The target is a DUF3783 domain-containing protein from Lachnospiraceae: MAQTILLFRINRDKYAVVQNVCRTLGIRIIDVARKDYSQKLGTLAQIQGFTREAKKYDGPEFPAEMLIFSEMNSDQVDVFLAEYKKSGVEPIALKAVITGNNIFWTAERTQKELLREHLFMSNIYKSNM

Starting nanobody, numbered sequentially along the chain: EVQLVESGGGLVQPGGSLTLSCAASGSSISNYLMAWYRQAPGKKRELVAGISRFLMIKYMDSVKGRFTISRDNAKNSVYLQMNSLRAEDTAVYYCAAVLFLVEGPTFYWGQGTLVTVSS

The predicted pose of the binder on its target:
Amino acid sequence: MAQTILLFRINRDKYAVVQNVCRTLGIRIIDVARKDYSQKLGTLAQIQGFTREAKKYDGPEFPAEMLIFSEMNSDQVDVFLAEYKKSGVEPIALKAVITGNNIFWTAERTQKELLREHLFMSNIYKSNM
Amino acid sequence: EVQLVESGGGLVQPGGSLTLSCAASGSSISNYLMAWYRQAPGKKRELVAGISRFLMIKYMDSVKGRFTISRDNAKNSVYLQMNSLRAEDTAVYYCAAVLFLVEGPTFYWGQGTLVTVSS
């Protein structure tokens, strides 16, 4: 399966950087529409065996930008992140890799859980115990 | 409730390598952010490396490029590969599991494993 990145409400300057890096590295981009935030990650990433469900998301836009890696190992993720960093544009704060556990989560659930974890990780030095 | 047991510590010369292991039981680590902390004599416990439930990784600056954290959810285990060890890496290393509850994060700790880097 092809390396894939799912994008959620990415602002224009960061989106342009992601496009350039993905073009260079041969990574497919899927820009996820808000109406699809209730779909499973596996469905959004077009993983074999996942099908679109009938429900649509009619809630608010996500409070933060989010980028999700699909079909990418740790080395491939690191290469993407290094190339993105060369641009000097602010990083996309919420990032995740699709795993065997979270592939069944909706994008909405993923955003909520990732935000909680990100806030913890951002302050982990200060939380020492 | 998760229980954590560290292993792999010992005495090593500067420039050497060690692999620390953390075996979890009582619960699957797939639901936890996993981390390694260390505490040197007379110092506060500090984060060394963390690996999220979403496989995002963070290292303290002084260990970047030398240490590698990994997790194997199928084996319910977490690892810390430590290369190019220095005297300042001498510490008791603790495995930690973090559960994110509505009221905030809850930490579970192992008993620690001693790493001594000395010529």
């Amino acid at each position: 399966m092809a390396q894939t990145i799912l994008l959620f409400r990415i602002n224009r300057d960061k989106y342009a950087v992601v496009q350039n890096v993905c073009r260079t590295l041969g990574i497919r981009i899927i820009d996820v529409a808000r109406k699809d935030y209730s779909q499973k990650l596996g469905t959004l990433a077009q993983i074999q065996g996942f099908t679109r469900e009938a429900k649509k998301y009619d809630g608010p836009e996500f409070p933060a930008e989010m980028l999700i890696f699909s079909e990418m190992n740790s080395d491939q993720v690191d290469v993407f992140l290094a190339e993105y960093k060369k641009s000097g544009v602010e990083p996309i704060a919420l990032k995740a890799v699709i795993t065997g556990n979270n592939i069944f989560w909706t994008a909405e659930r993923t955003q909520k859980e990732l935000l909680r974890e990100h806030l913890f990780m951002s302050n982990i030095y200060k939380s020492n115990m | 409730e998760v229980q954590l047991v560290e292993s792999g510590g010992g005495l090593v010369q500067p420039g050497g390598s060690l692999t620390l292991s953390c075996a979890a039981s009582g619960s699957s680590i797939s639901n936890y952010l996993m981390a390694w902390y260390r505490q040197a004599p007379g110092k506060k416990r500090e984060l060394v490396a963390g690996i999220s439930r979403f496989l995002m990784i963070k290292y303290m600056d002084s260990v970047k490029g030398r240490f590698t954290i990994s997790r194997d959810n199928a084996k319910n285990s977490v690892y810390l590969q430590m290369n190019s060890l220095r005297a300042e890496d001498t510490a008791v290393y603790y495995c930690a599991a973090v559960l994110f509850l509505v009221e905030g994060p809850t930490f579970y700790w192992g008993q620690g494993t001693l790493v001594t880097v000395s010529s």

All structures and binding effects described here were predicted by computation, and none was measured in the laboratory.

With F100N, the binder likely ranked below its parent, the starting nanobody. F100, in CDR3, had rested against R116, E117 and F120 on a target helix. The asparagine mutant could not be placed with confidence, which suggests that a small polar group was a poor substitute for the ring.

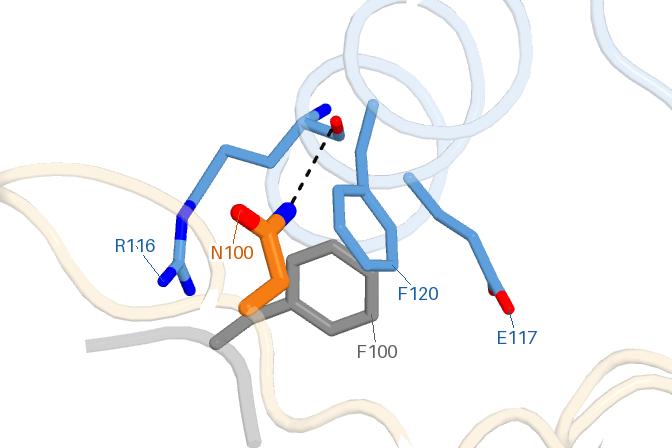
F100N, with the old side chain in gray, the new one in orange, and target residues R116, E117 and F120 in blue. Throughout, dashed lines are the polar contacts of just the one model drawn; the text follows the consensus of the predictions, so the two can differ.

Predicted binding after F107V was better than the parent's, and this mutant became the new parent. Both side chains at this CDR3 position touched target F120, while binder L33 lost its contact with that ring. The smaller valine may have fitted more easily beside F120.

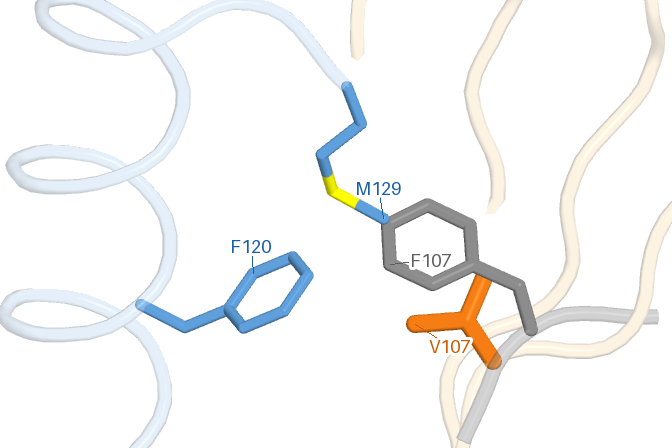
F107V, with target F120 and M129.

In the L33Y mutant, the modelled association with the target was weaker than in the parent. The CDR1 tyrosine kept leucine's contacts with target E117 and M121 and added a hydrogen bond to Y125. However, binder R53 lost backbone-mediated hydrogen bonds with target E113 and E117, and binder L47 left target I124, perhaps because the larger ring shifted the interface.

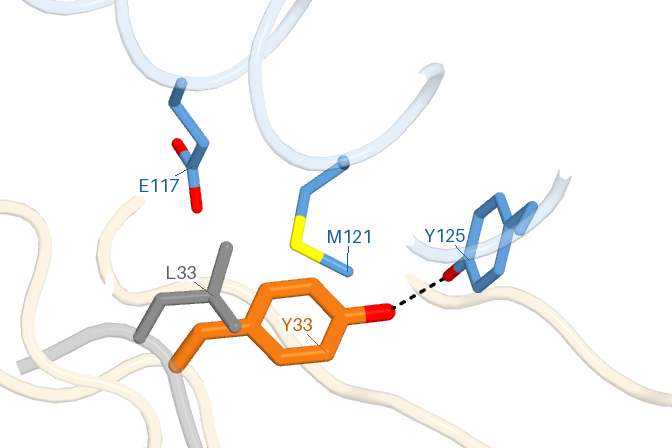
L33Y, with target E117, M121 and Y125.

With R53S+F100N, the binder likely ranked far below the parent. In CDR2, serine still hydrogen-bonded to target E117 but lacked arginine's salt bridges to E113 and E117. Binder N100 touched target R116 and F120 but no longer reached E117. Losing the charge pairing probably added to the cost seen for F100N alone.

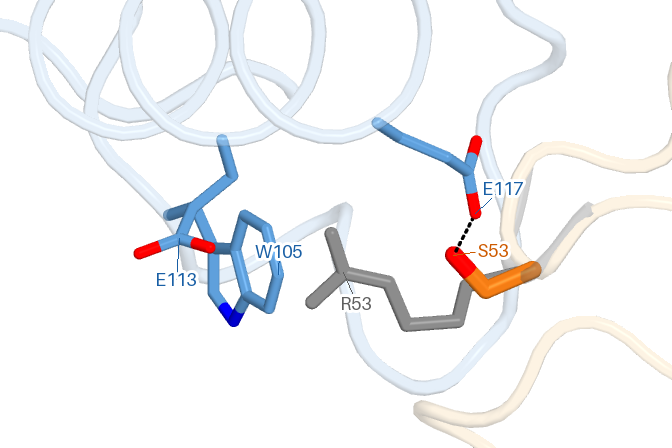
R53S, with target W105, E113 and E117.

Computed binding after S52R+R53K was far worse than the parent's. Binder S52 had only grazed target E117, whereas R53 had formed salt bridges with E113 and E117. No reliable arrangement emerged for the mutant. Crowding at 52 or the loss of arginine's hydrogen-bonding geometry at 53 could have been responsible.

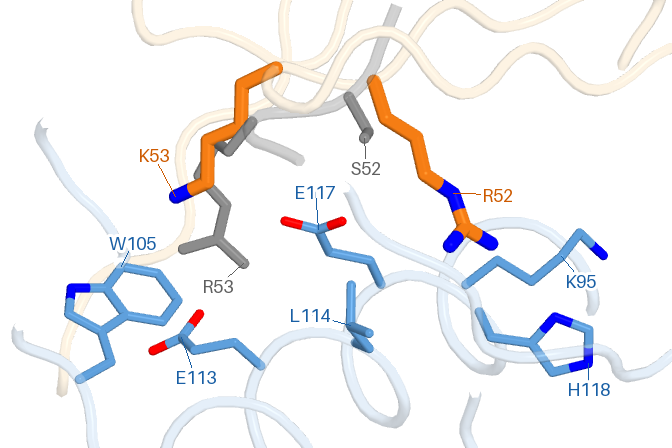
S52R+R53K, with target residues including W105, E113, E117 and H118.

In the M56F mutant, the hold on the target was predicted to be weaker than in the parent. The CDR2 phenylalanine kept methionine's contacts with target strand residues F69, K95 and A96 and also reached V97. Binder L55 lost its own contact with V97, so the rigid ring may have displaced its neighbor.

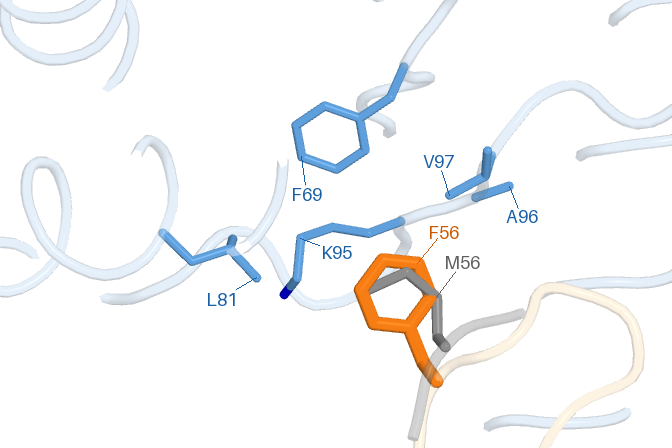
M56F, with target F69, L81, K95, A96 and V97.

With L101E, the binder likely ranked above the parent, and the mutation was carried forward. Both residues at this CDR3 position only brushed target R116, so the contacts did not explain the gain. Replacing a probably exposed hydrophobic group with a negative charge near an arginine may have helped.

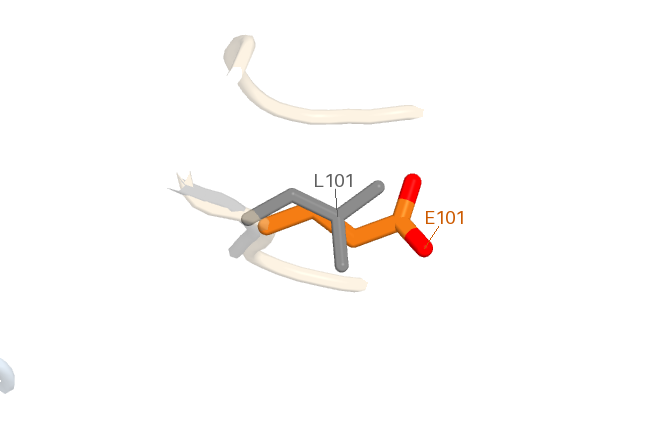
L101E, with no target residue close enough to be drawn.

Binding after L33V was expected to be worse than the parent's. Valine still touched target E117 and M121, and binder S52 gained a hydrogen bond to E117. However, binder Y37, F54 and K58 lost contact with target I124, N102 and M121, respectively. The shorter, beta-branched side chain may have changed how the nanobody sat.

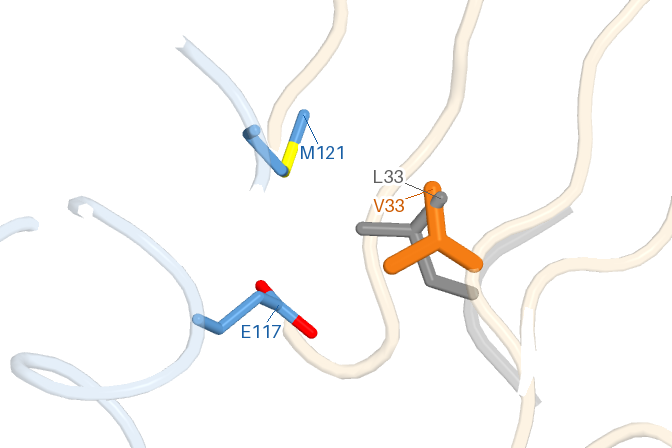
L33V, with target E117 and M121.

In the L55Y mutant, the computed association was far weaker than in the parent. The CDR2 leucine had lain against target V97 and T99, and tyrosine kept only T99. Although the backbone of binder E101 gained a hydrogen bond to target R116, this apparently did not offset a poorer fit at hydrophobic V97.

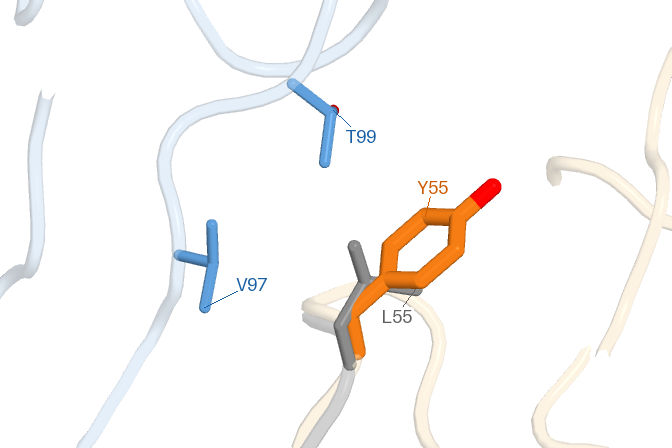
L55Y, with target V97 and T99.

With F54D, the binder likely ranked far below the parent. F54, in CDR2, had nestled among target A96, N102, W105, E113, L114 and E117, with its backbone hydrogen-bonded to that of V97. The mutant's placement was uncertain. A carboxylate was probably unwelcome in a partly hydrophobic pocket bordered by glutamates.

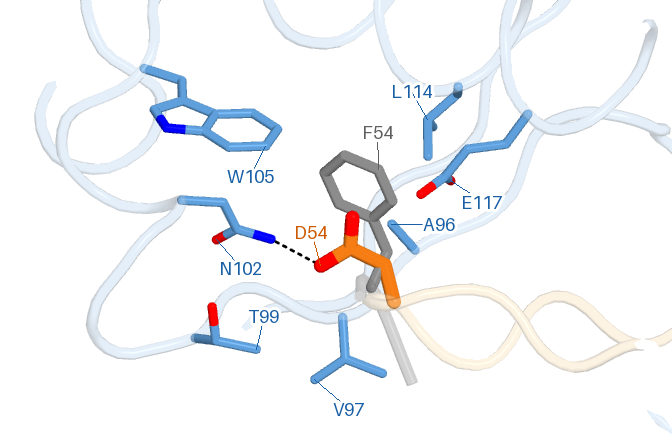
F54D, with target residues including A96, V97, W105, L114 and E117.

Predicted binding after G50D+S52G was better than the parent's, and both CDR2 mutations were kept. Binder G50 had scarcely reached target M121, whereas aspartate lay against M121 and Y125 and hydrogen-bonded to Y125. Position 52 stayed marginal to target E117. Elsewhere, the backbone of binder E101 gained a hydrogen bond to target R116, while binder R53, F54 and K58 lost some packing. The bonding to Y125 was a plausible source of the gain, but neither mutation was tested alone.

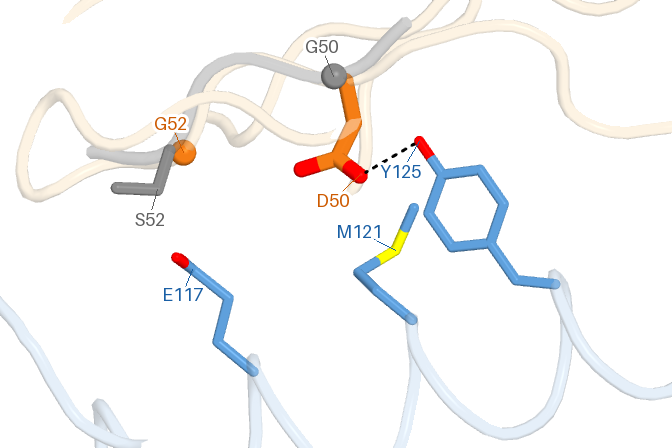
G50D+S52G, with target E117, M121 and Y125.

In the D50W+E101Q mutant, the modelled hold on the target was weaker than in the parent. Tryptophan touched target E117 and M121 but gave up aspartate's packing and hydrogen bonds with Y125. Binder Q101 lacked both the negative charge and the backbone hydrogen bond to target R116. Either mutation could have contributed.

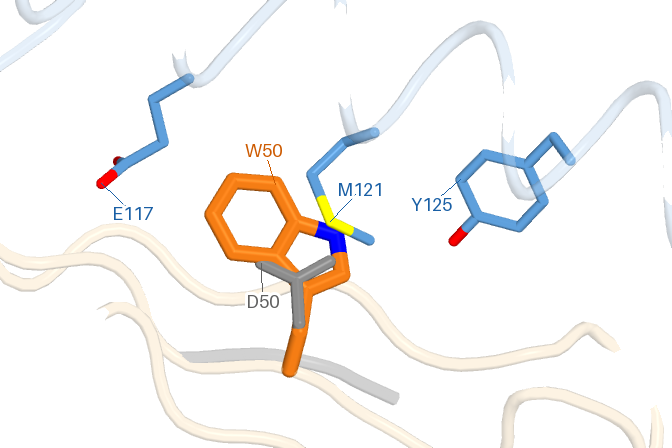
D50W, with target E117, M121 and Y125.

With K58Y, the binder likely ranked below the parent. This CDR2 residue remained against target Y125, but its backbone no longer hydrogen-bonded to it. The flexible lysine may have permitted a geometry that the aromatic ring did not.

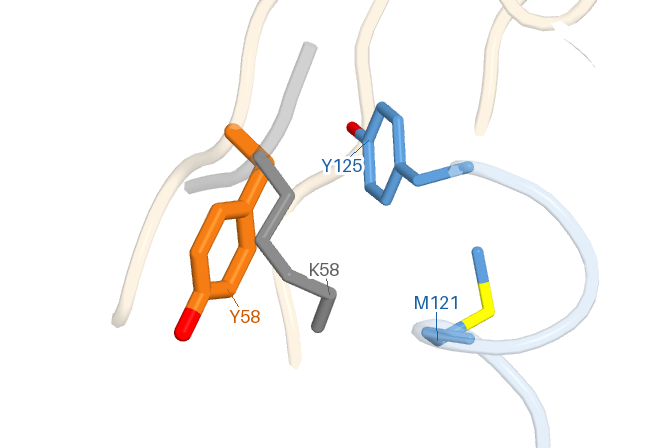
K58Y, with target M121 and Y125.

Computed binding after V107Y was far worse than the parent's. Tyrosine touched target F120 as valine had, so the contacts alone offered no explanation. Taken with F107V, the result suggested that this site suited a compact side chain better than an aromatic one.

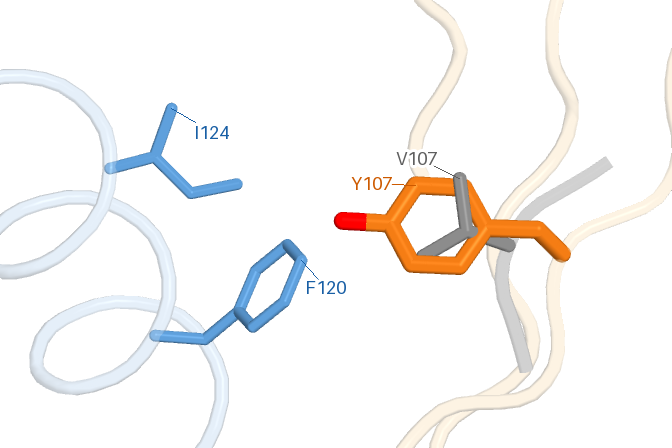
V107Y, with target F120 and I124.

In the F100S mutant, the association was predicted to be far weaker than in the parent, and no dependable binding geometry was found. Serine was probably too small and polar to cover target F120 and the aliphatic parts of R116 and E117, as phenylalanine had.

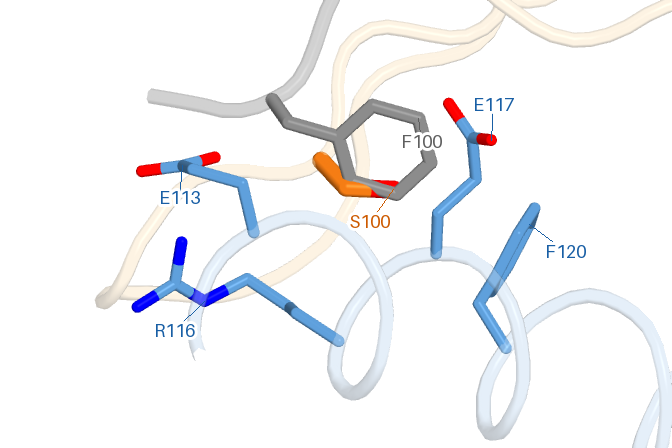
F100S, with target E113, R116, E117 and F120.

With F54G, the binder likely ranked alongside the parent, which was retained. Glycine lost the ring's contacts with target A96, W105, E113, L114 and E117, and binder E101 lost its hydrogen bond to target R116. The backbone pairing between position 54 and target V97 survived, and may have mattered more than filling the pocket.

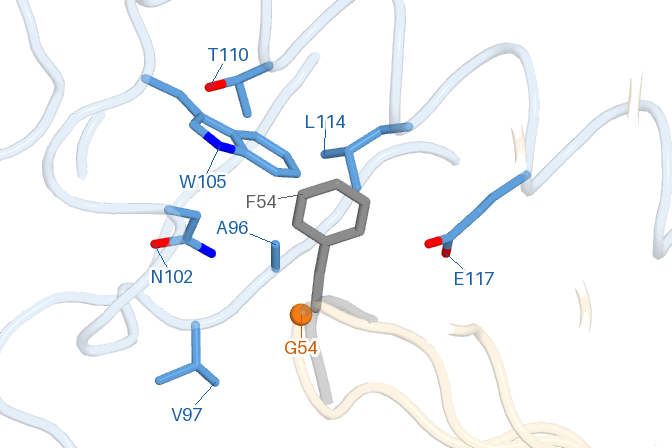
F54G, with target residues including A96, V97, W105, L114 and E117.

Binding after L33F+R53K was expected to be far worse than the parent's. Binder L33 had touched target E117 and M121, and binder R53 had paired with E113 and E117, but the mutant could not be positioned reliably. The result echoed L33Y and S52R+R53K without showing which mutation cost more.

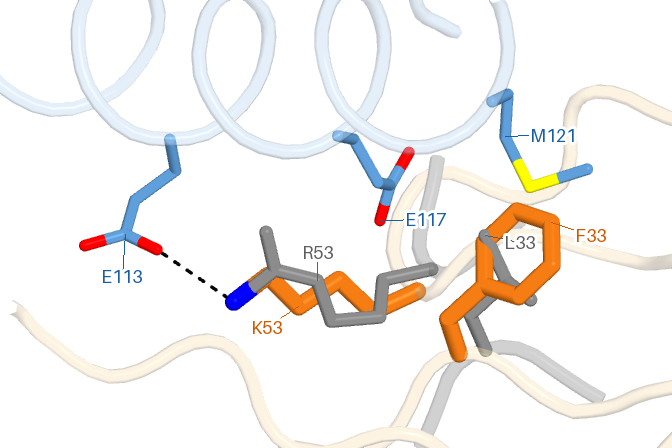
L33F+R53K, with target E113, E117 and M121.

In the F100R mutant, the computed hold on the target was far weaker than in the parent. The complex was too uncertain to show what replaced the ring's contacts with target R116, E117 and F120. Arginine may have been repelled by R116 and, like asparagine and serine, lacked a hydrophobic ring to set against F120.

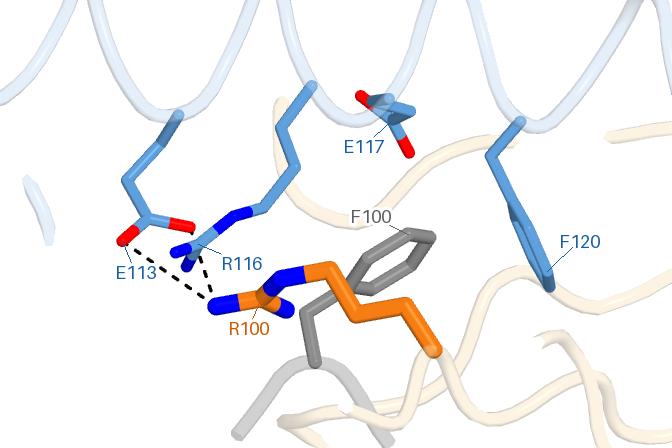
F100R, with target E113, R116, E117 and F120.

The best design overall carried G50D+S52G+L101E+F107V. It was predicted to bind far better than the starting nanobody, and its interface was modelled with confidence.

Final sequence: EVQLVESGGGLVQPGGSLTLSCAASGSSISNYLMAWYRQAPGKKRELVADIGRFLMIKYMDSVKGRFTISRDNAKNSVYLQMNSLRAEDTAVYYCAAVLFEVEGPTVYWGQGTLVTVSS

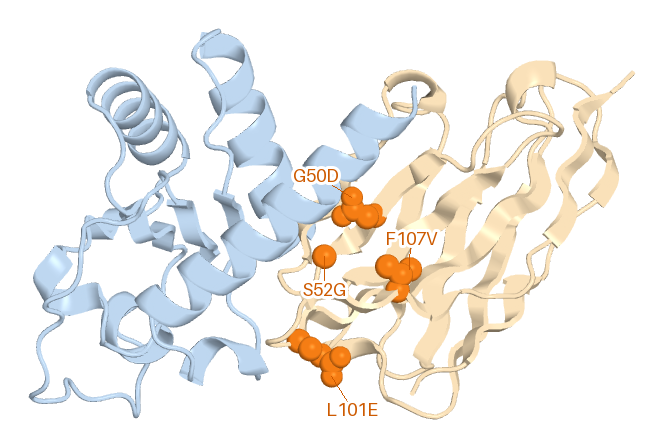
The final complex, with the target in pale blue, the binder in pale orange, and side chains that differ from the start as orange spheres.

Overall, the predictions favored a binder that covered the target's helical face from E113 to Y125 while CDR2 reached the strand at K95 to V97. Along the helix, they favored arginine at binder position 53 for target E113 and E117, and leucine at 33 for E117 and M121. Target F120 was best served by phenylalanine at 100 and a compact valine at 107. Aspartate at 50, tested together with glycine at 52, and lysine at 58 suited target Y125, while glutamate was preferred to leucine at 101, near target R116.

At the strand, the predictions favored leucine at binder position 55, methionine at 56, and a backbone at 54 paired with target V97, which either phenylalanine or glycine supplied. They disfavored aspartate at 54, polar or charged residues at 100, valine at 33, and the paired mutations that replaced R53 or D50. They also disfavored the aromatic residues tried at 33, 55, 56, 58 and 107, even where the ring made a new contact.